Side-chain swaps in a nanobody against a DUF4433 domain-containing protein

The target was a DUF4433 domain-containing protein from the Terrabacteria group.

Target sequence: MRLFHVSEEDSIDIFNPRIPERNDLDKSVGLVWAIDEQRLPNFLTPRNCPRITYHVGEKTSVKDKRVYFTTPDIKHVVIIESKWFEAMKNTSLFIYEFDPKDFELQDSIAGYYISKVRQIPIAKYIISDLFAALFERNVELRVVKNLWDISDRIKGTTLNWSICRMGYAQPRM

Starting nanobody, numbered sequentially rather than by an antibody scheme: QVQLVESGGGLVQVGGSLRLSCVVSGSFFSGDEIGWYRQAPGKRREMVADIVNEENTNYAGSVKGRFTISRDNAKKTSYLQMNNVKPEDTGVYYCRLDSDFQYWGQGTQVTVSS

The two are predicted to dock like this:
């Protein structure tokens, strides 16, 4: 299993567990967050980019596979708003790889991993063309005017979906 | 960078009320969506309610009119007020935050007894 962290920052030597900002969460321990390779495309977007992502999971129905994908060989979709197209074209990202030792699954639905100890990356990769990176991974990119109708529909499906940064999306309507 | 802690679960009688809380630690953008989901044993985690702001709330049909989602951005907390609870409301209730990641809490158990 391979674990990653995506950042626009190119010189991160050490990932330290972050301590909560508030003392009333005194049982909280700072965490380093990582994602597996399957979820990496969900983060190949500019910082703060609102987006909807989904992929085929073990419990995904035949109907949802047929309705939400354009061809049978596409199993992963990323959707952004057209307002973010230029930013995506001009953004480079750095992918930091970790040894999966000392990481554990935080939640089986989201599929994110956490570590309570600091992590030193074992490798670093540069992605200078986010579109190419998605297409090489057989991910379909959709550029739409507004995310809200799709967001509302996807939440009721059997797909493995993730929605991020909708506060930066265009308003409903 | 973010942790979610749910609380307020427990045993409640049919027709009773319970208030769940989700406290967010770390960076918090007031425009980020917070959702409540629930999972009964052997079933898929299902949406219960979500909120961006007072004008943008959404509820599952099974809870509409009985549950109310709210948020207090100053306290970085979301609340789920559960009224007139039914046996079907039994499950683990999870808080979700759509920020730089899609974050989930560890859940709080709600058990509705007759």
């Amino acid at each position: 299993m391979r674990l990653f962290h995506v950042s626009e920052e190119d010189s991160i030597d050490i990932f330290n567990p972050r301590i909560p900002e508030r003392n009333d969460l005194d049982k909280s321990v700072g965490l380093v967050w990582a994602i597996d390779e399957q979820r990496l495309p969900n983060f190949l977007t500019p910082r703060n980019c609102p987006r909807i992502t989904y992929h085929v999971g073990e419990k995904t129905s035949v109907k949802d596979k047929r309705v939400y994908f354009t061809t049978p060989d596409i199993k992963h979709v990323v959707i952004i708003e057209s307002k973010w197209f230029e930013a995506m074209k001009n953004t480079s990202l750095f992918i930091y790889e970790f040894d999966p030792k000392d990481f554990e699954l935080q939640d089986s639905i989201a599929g994110y991993y956490i570590s309570k100890v600091r992590q030193i990356p074992i490798a670093k990769y540069i992605i200078s063309d986010l579109f190419a990176a998605l297409f090489e991974r057989n991910v379909e990119l959709r550029v739409v005017k507004n995310l809200w109708d799709i967001s509302d529909r996807i939440k009721g499906t059997t797909l493995n979906w993730s929605i991020c940064r909708m506060g930066y999306a265009q308003p409903r309507m | 960078q973010v942790q979610l802690v749910e609380s307020g679960g427990g045993l409640v009688q049919v027709g009773g009320s319970l208030r769940l809380s989700c406290v967010v630690s770390g960076s918090f953008f007031s425009g980020d969506e917070i959702g409540w989901y629930r999972q009964a044993p052997g079933k898929r985690r299902e949406m219960v309610a979500d909120i961006v702001n007072e004008e943008n709330t959404n509820y599952a049909g099974s809870v509409k009119g009985r549950f109310t989602i709210s948020r207090d951005n100053a306290k970085k907390t979301s609340y789920l007020q559960m009224n007139n609870v039914k046996p079907e409301d039994t499950g683990v209730y999870y808080c979700r935050l759509d920020s730089d990641f899609q974050y989930w809490g560890q859940g709080t158990q709600v058990t509705v007894s007759s």

All structures and binding outcomes here were predicted by computation, and none was measured in an experiment.

The first candidate carried G31E in the binder's CDR1 and, by the model, was about as likely to bind as the start. Glycine had formed a backbone hydrogen bond with target G167, whereas glutamate only rested against that residue. The added side chain seemed to offer no net gain, and the starting design remained the current lead.

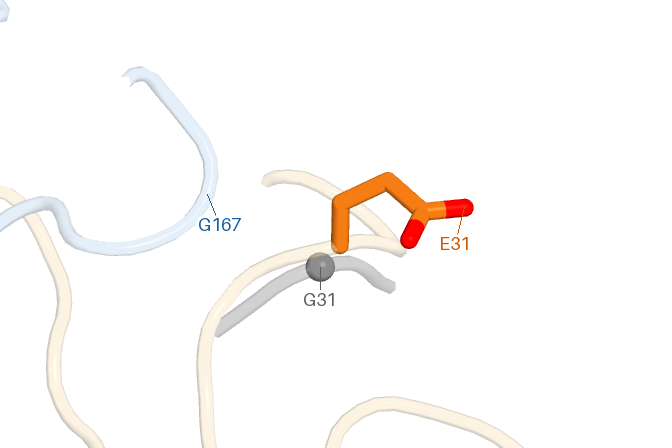
G31E beside target G167, with the old residue in gray, the new one in orange and the target's residues in blue. The close-ups each come from a single predicted structure, whose polar contacts are dashed; some don't hold up in repeat predictions, and the text doesn't count them.

G26R/D98Y/D100L, with one swap in CDR1 and two in CDR3, was expected to help. In a shifted pose, binder R26 lay against target P20 and E21. Binder Y98 kept the aspartate's contact with target I163 and also reached K155 and W161. Binder L100 settled against target N42, F43, R51 and C164, a patch the aspartate had only grazed. Larger side chains in place of short acids plausibly covered these partly nonpolar surfaces better, though this candidate could not apportion the credit. All three swaps entered the current lead.

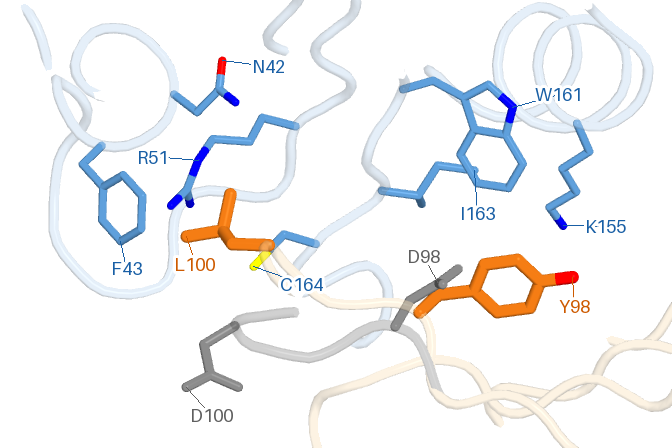
D98Y and D100L among target N42, F43, R51, K155, W161, I163 and C164, with the old binder laid onto the new pose.

With E33V/D50E/L100M, one swap in each CDR, the model rated the binder less likely to bind. Binder E33 had touched target W148 and formed a salt bridge with K155, and valine traded both for contact with target M166. Binder E50 paired with target K155 and R172 but also approached the like-charged D152, while binder M100 lost the leucine's contact with target R51. The pose moved, and poorer charge matching may have contributed to the decline. The swaps were dropped.

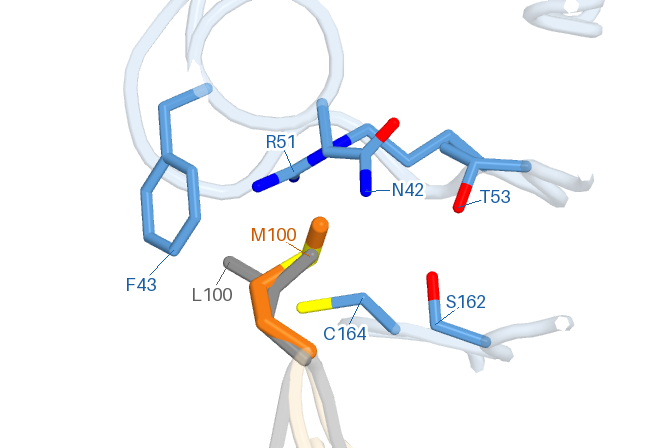
L100M near target N42, F43, R51 and C164.

G31S/D50V/L100Y, again spanning the three CDRs, was expected to hurt. Binder S31 kept the backbone bond to target G167 and added one to M166, and binder Y100 reached target A110 and Y112 in an altered pose. Binder V50, however, could not replace the aspartate's salt bridge to target K155. Like the previous candidate, this one removed an acid beside that lysine, a possible shared cause that neither isolated. The current lead stayed as it was.

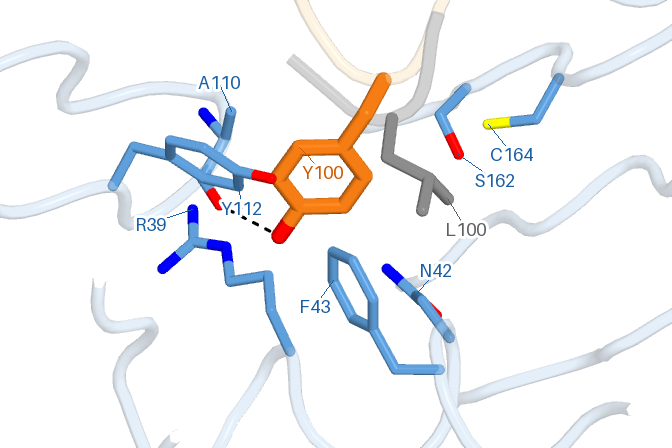
L100Y near target F43, A110, Y112 and C164.

The single CDR3 swap S99V made binding far less likely, by the model, and was discarded. Serine had shared a backbone hydrogen bond with target I163, but with valine the binder could not be placed reliably, leaving no new contacts to inspect. Backbone pairing brings two chains close together, so a side chain that branches next to the backbone may have lacked room.

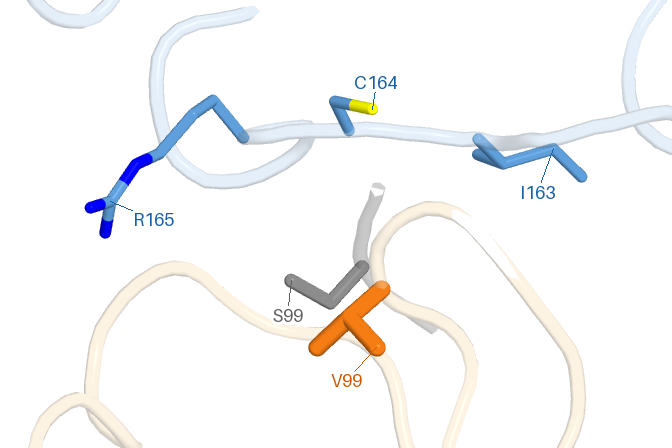
S99V beside target I163, C164 and R165.

G31S/Y98H/S99I, in CDR1 and CDR3, was expected to hurt greatly and was also set aside. In the current lead, these positions had met target G167, K155, W161 and I163, but no dependable pose emerged for the candidate. Isoleucine branches as valine does, making binder position 99 a natural suspect, although the other swaps could have contributed.

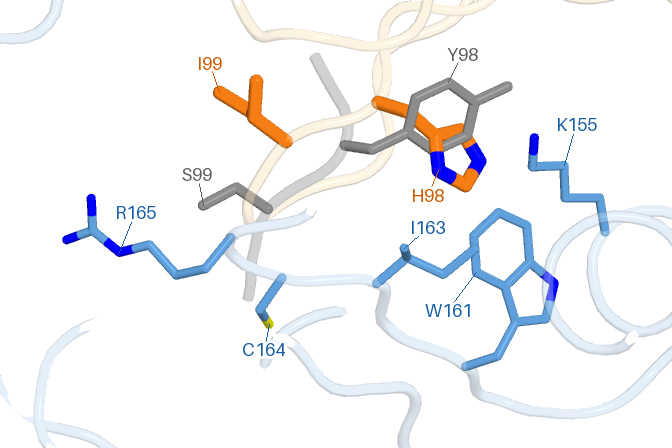
Y98H and S99I with target K155, W161, I163, C164 and R165.

A candidate with only L100E, in CDR3, was more likely to bind, by the model. Glutamate gave up the leucine's contacts with target N42 and R51, kept those with F43 and C164, and formed a salt bridge with R165. Its short carbon stretch could apparently still pack while its charged tip reached the arginine, outweighing contacts that binder Q102 lost with target D107 and I109. This became the current lead.

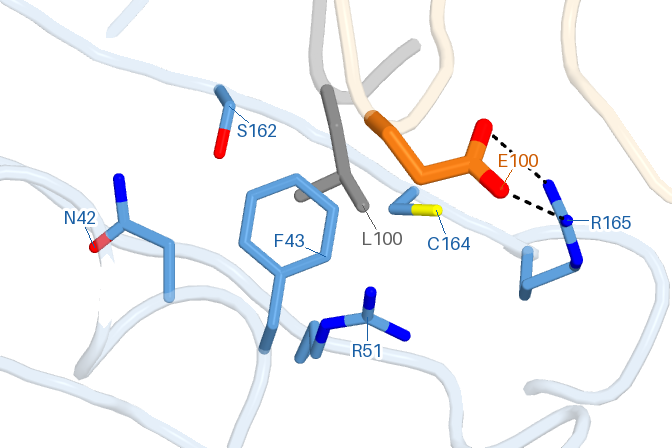
L100E among target N42, F43, R51, C164 and R165.

F101G, next door in CDR3, was expected to make little difference. The phenylalanine ring had lain against target W33, I35, F43 and Y112, while glycine hardly reached the target. As the pose adjusted, binder E100 gained a salt bridge to target R51, and binder D50 switched from target K155 to R172. Such rearrangements may have offset the missing ring, showing that a well-packed residue need not be essential. The current lead kept F101.

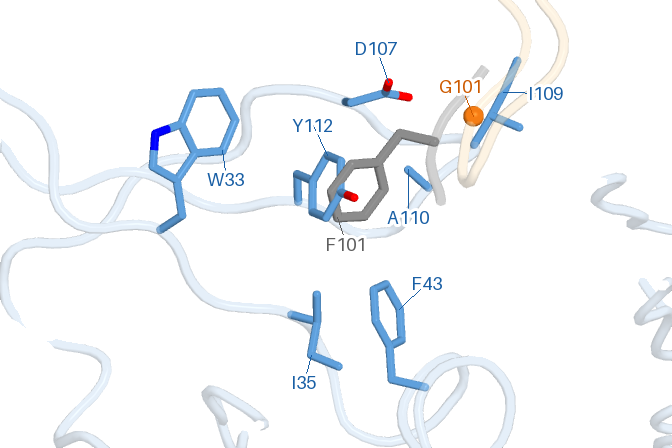
F101G with target W33, I35, F43, A110 and Y112.

The model found R26E/G31Y/D32G, all in CDR1, much less likely to bind. Binder D32 had held target R165 through a salt bridge and a hydrogen bond to its backbone, and binder G31 had paired with the backbone of target M166 and G167. No trustworthy pose was found after the swaps. Disturbing this loop may have cost more than was gained by removing the like charge of binder R26 near target R165. None of the swaps was kept.

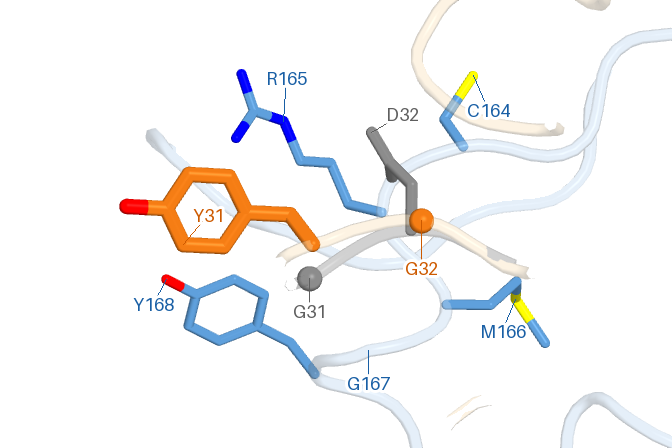
G31Y and D32G beside target R165, M166, G167 and Y168.

V52A in CDR2 was expected to help, and it joined the current lead. Valine had touched target W148 and M166. Alanine retained only the tryptophan contact, but neighboring binder N53 gained a hydrogen bond to the backbone of target G167. The smaller side chain perhaps let the loop settle closer.

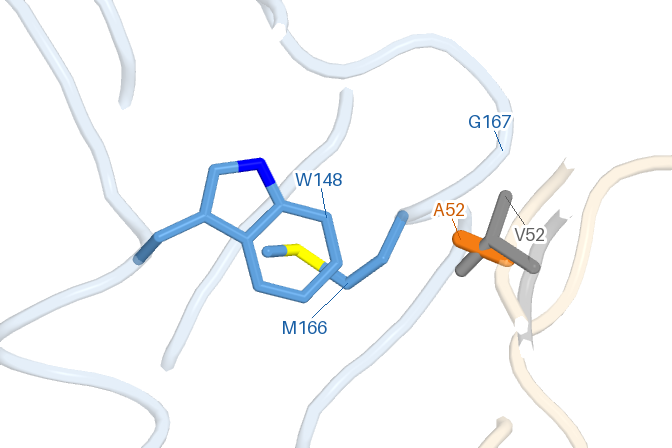
V52A beside target W148, M166 and G167.

Y98D restored the starting residue at this CDR3 position and left the binder far less likely to bind, by the model. Aspartate still touched target I163 but lost K155 and W161. The pose shifted, and binder G31 lost its backbone bond to target M166. Although an acid near a lysine might look attractive, this isolated reversal suggested that the patch favored a broad aromatic ring. Binder Y98 stayed.

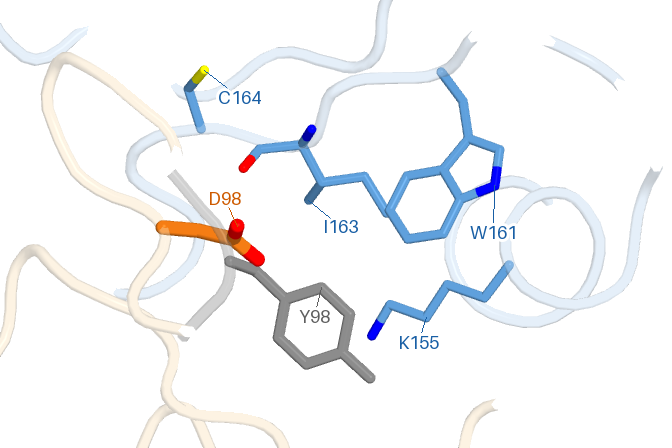
Y98D with target K155, W161, I163 and C164.

The CDR3 swap S99Y was expected to hurt and was not carried forward. Serine had bonded to target R165 and the backbone of I163. Tyrosine instead made hydrogen bonds with target Y112 and S162 and touched C164, in a displaced pose. The penalty was milder than with valine, but every replacement tried here was consistent with a site that suited a small polar residue.

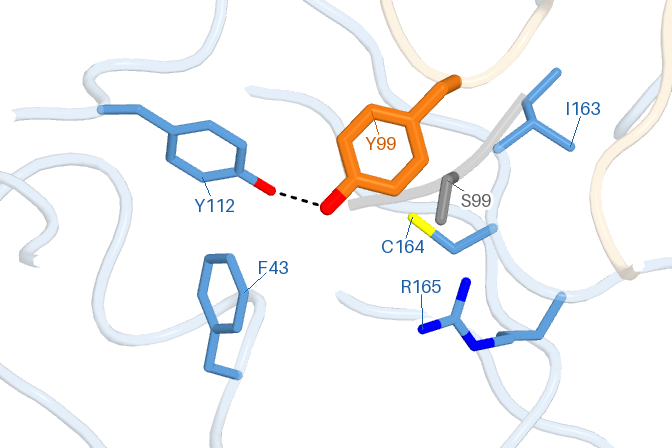
S99Y among target F43, Y112, I163, C164 and R165.

F28Y/A52L/F101K changed all three CDRs and lowered the modelled likelihood of binding. Binder Y28 met target R165 and Y168 just as phenylalanine had, and binder K101 lay among target W33, F43 and Y112. Binder L52 spread from target W148 onto M166 and G167, while the bond between binder N53 and target G167 disappeared. That fitted a preference for a small residue at binder position 52, though placing a charge in an aromatic patch could also have mattered. The current lead was retained.

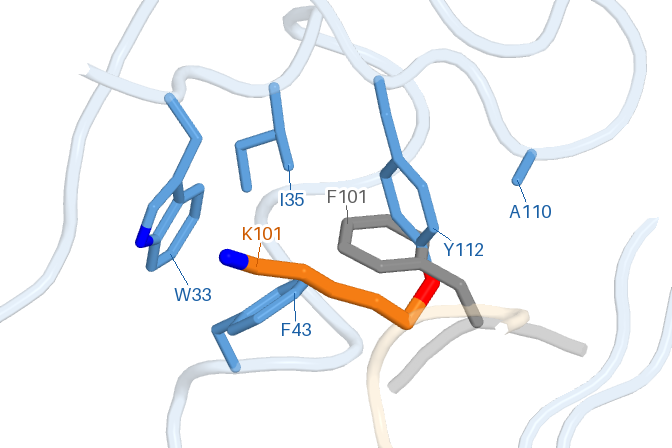
F101K with target W33, I35, F43, A110 and Y112.

T57I/N58S/F101Y, in CDR2 and CDR3, was expected neither to help nor to hurt. Binder position 57 only brushed target R172 with either side chain, and binder S58 drew back from that arginine. Binder Y101 kept the ring's contacts with target F43, A110 and Y112, though not I35. These peripheral or conservative swaps appeared tolerated but were not adopted.

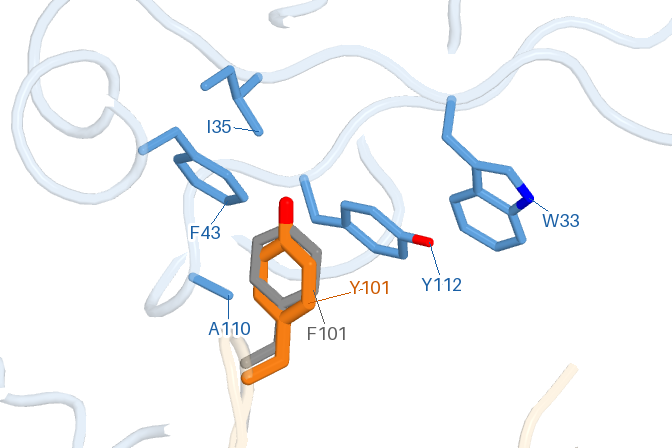
F101Y beside target W33, I35, F43, A110 and Y112.

R96V, at the base of CDR3, was expected to hurt severely. Arginine had rested on target W161, while valine made no consistent contact with the target. The pose changed, bringing the binder's framework residues Y37 and R45 onto the target while binder G31 and D32 lost hydrogen bonds to the backbone of target M166 and R165, respectively. The long arginine, a common partner for tryptophan rings, may have helped orient the whole binder, and it stayed in the current lead.

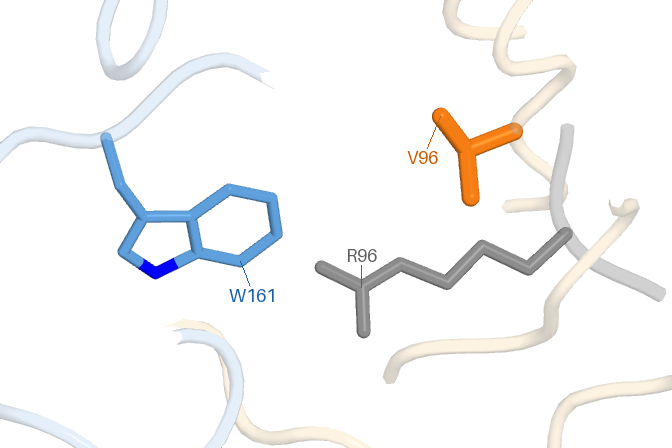
R96V next to target W161.

With F101V in CDR3, the modelled likelihood of binding was essentially unchanged. Valine lost the ring's contacts with target I35 and F43, kept A110 and Y112, and added D107, while binder Q102 gained a hydrogen bond to the backbone of target W161. The position again seemed permissive, and the current lead stood.

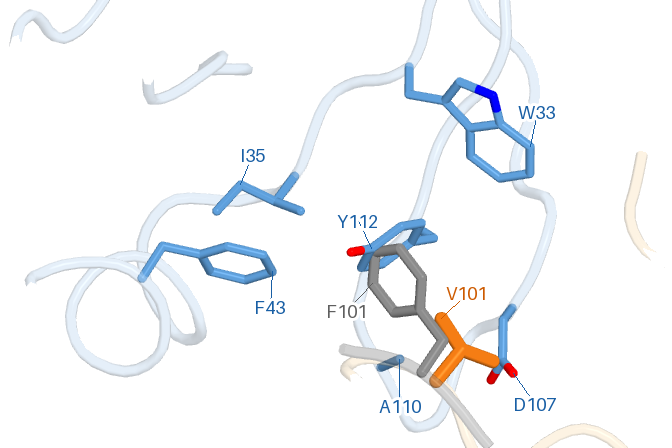
F101V among target I35, F43, D107, A110 and Y112.

The best design overall was the lead established by V52A, which differed from the start by G26R/V52A/D98Y/D100E. By the model, it was far more likely to bind than the start, and its interface was predicted with confidence.

Final sequence: QVQLVESGGGLVQVGGSLRLSCVVSRSFFSGDEIGWYRQAPGKRREMVADIANEENTNYAGSVKGRFTISRDNAKKTSYLQMNNVKPEDTGVYYCRLYSEFQYWGQGTQVTVSS

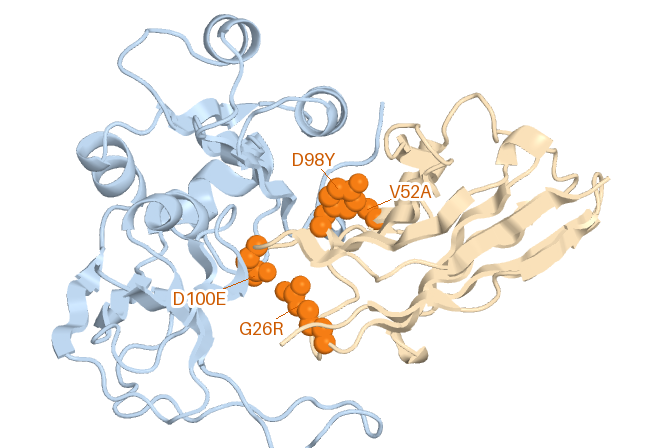
The whole final complex, with the target in pale blue, the binder in pale orange and the side chains that differ from the start as orange spheres.

Against this target, the predictions favored a binder whose CDR3 followed the target stretch from W161 to R165. They preferred a long arginine at binder position 96 against target W161, and an aromatic tyrosine at binder 98 across target K155, W161 and I163. A small serine suited binder 99, where the backbone paired with target I163, and glutamate at binder 100 combined packing against target F43 and C164 with a salt bridge to R165. In CDR2, alanine was favored at binder 52 beside target W148.

The predictions also supported keeping binder G31 and D32 against target R165 to G167, and the binder acids E33 and D50 around target K155, although that evidence came from combined swaps and G31E alone was neutral. Binder R26 was never tested alone, and binder position 101 accepted glycine, valine or tyrosine without clear gain or loss. The binder changes to avoid, by the model, were short replacements at 96 or 98, branched or bulky residues at 99, extra bulk at 52 and, less certainly, removal of the acids facing target K155 and R165.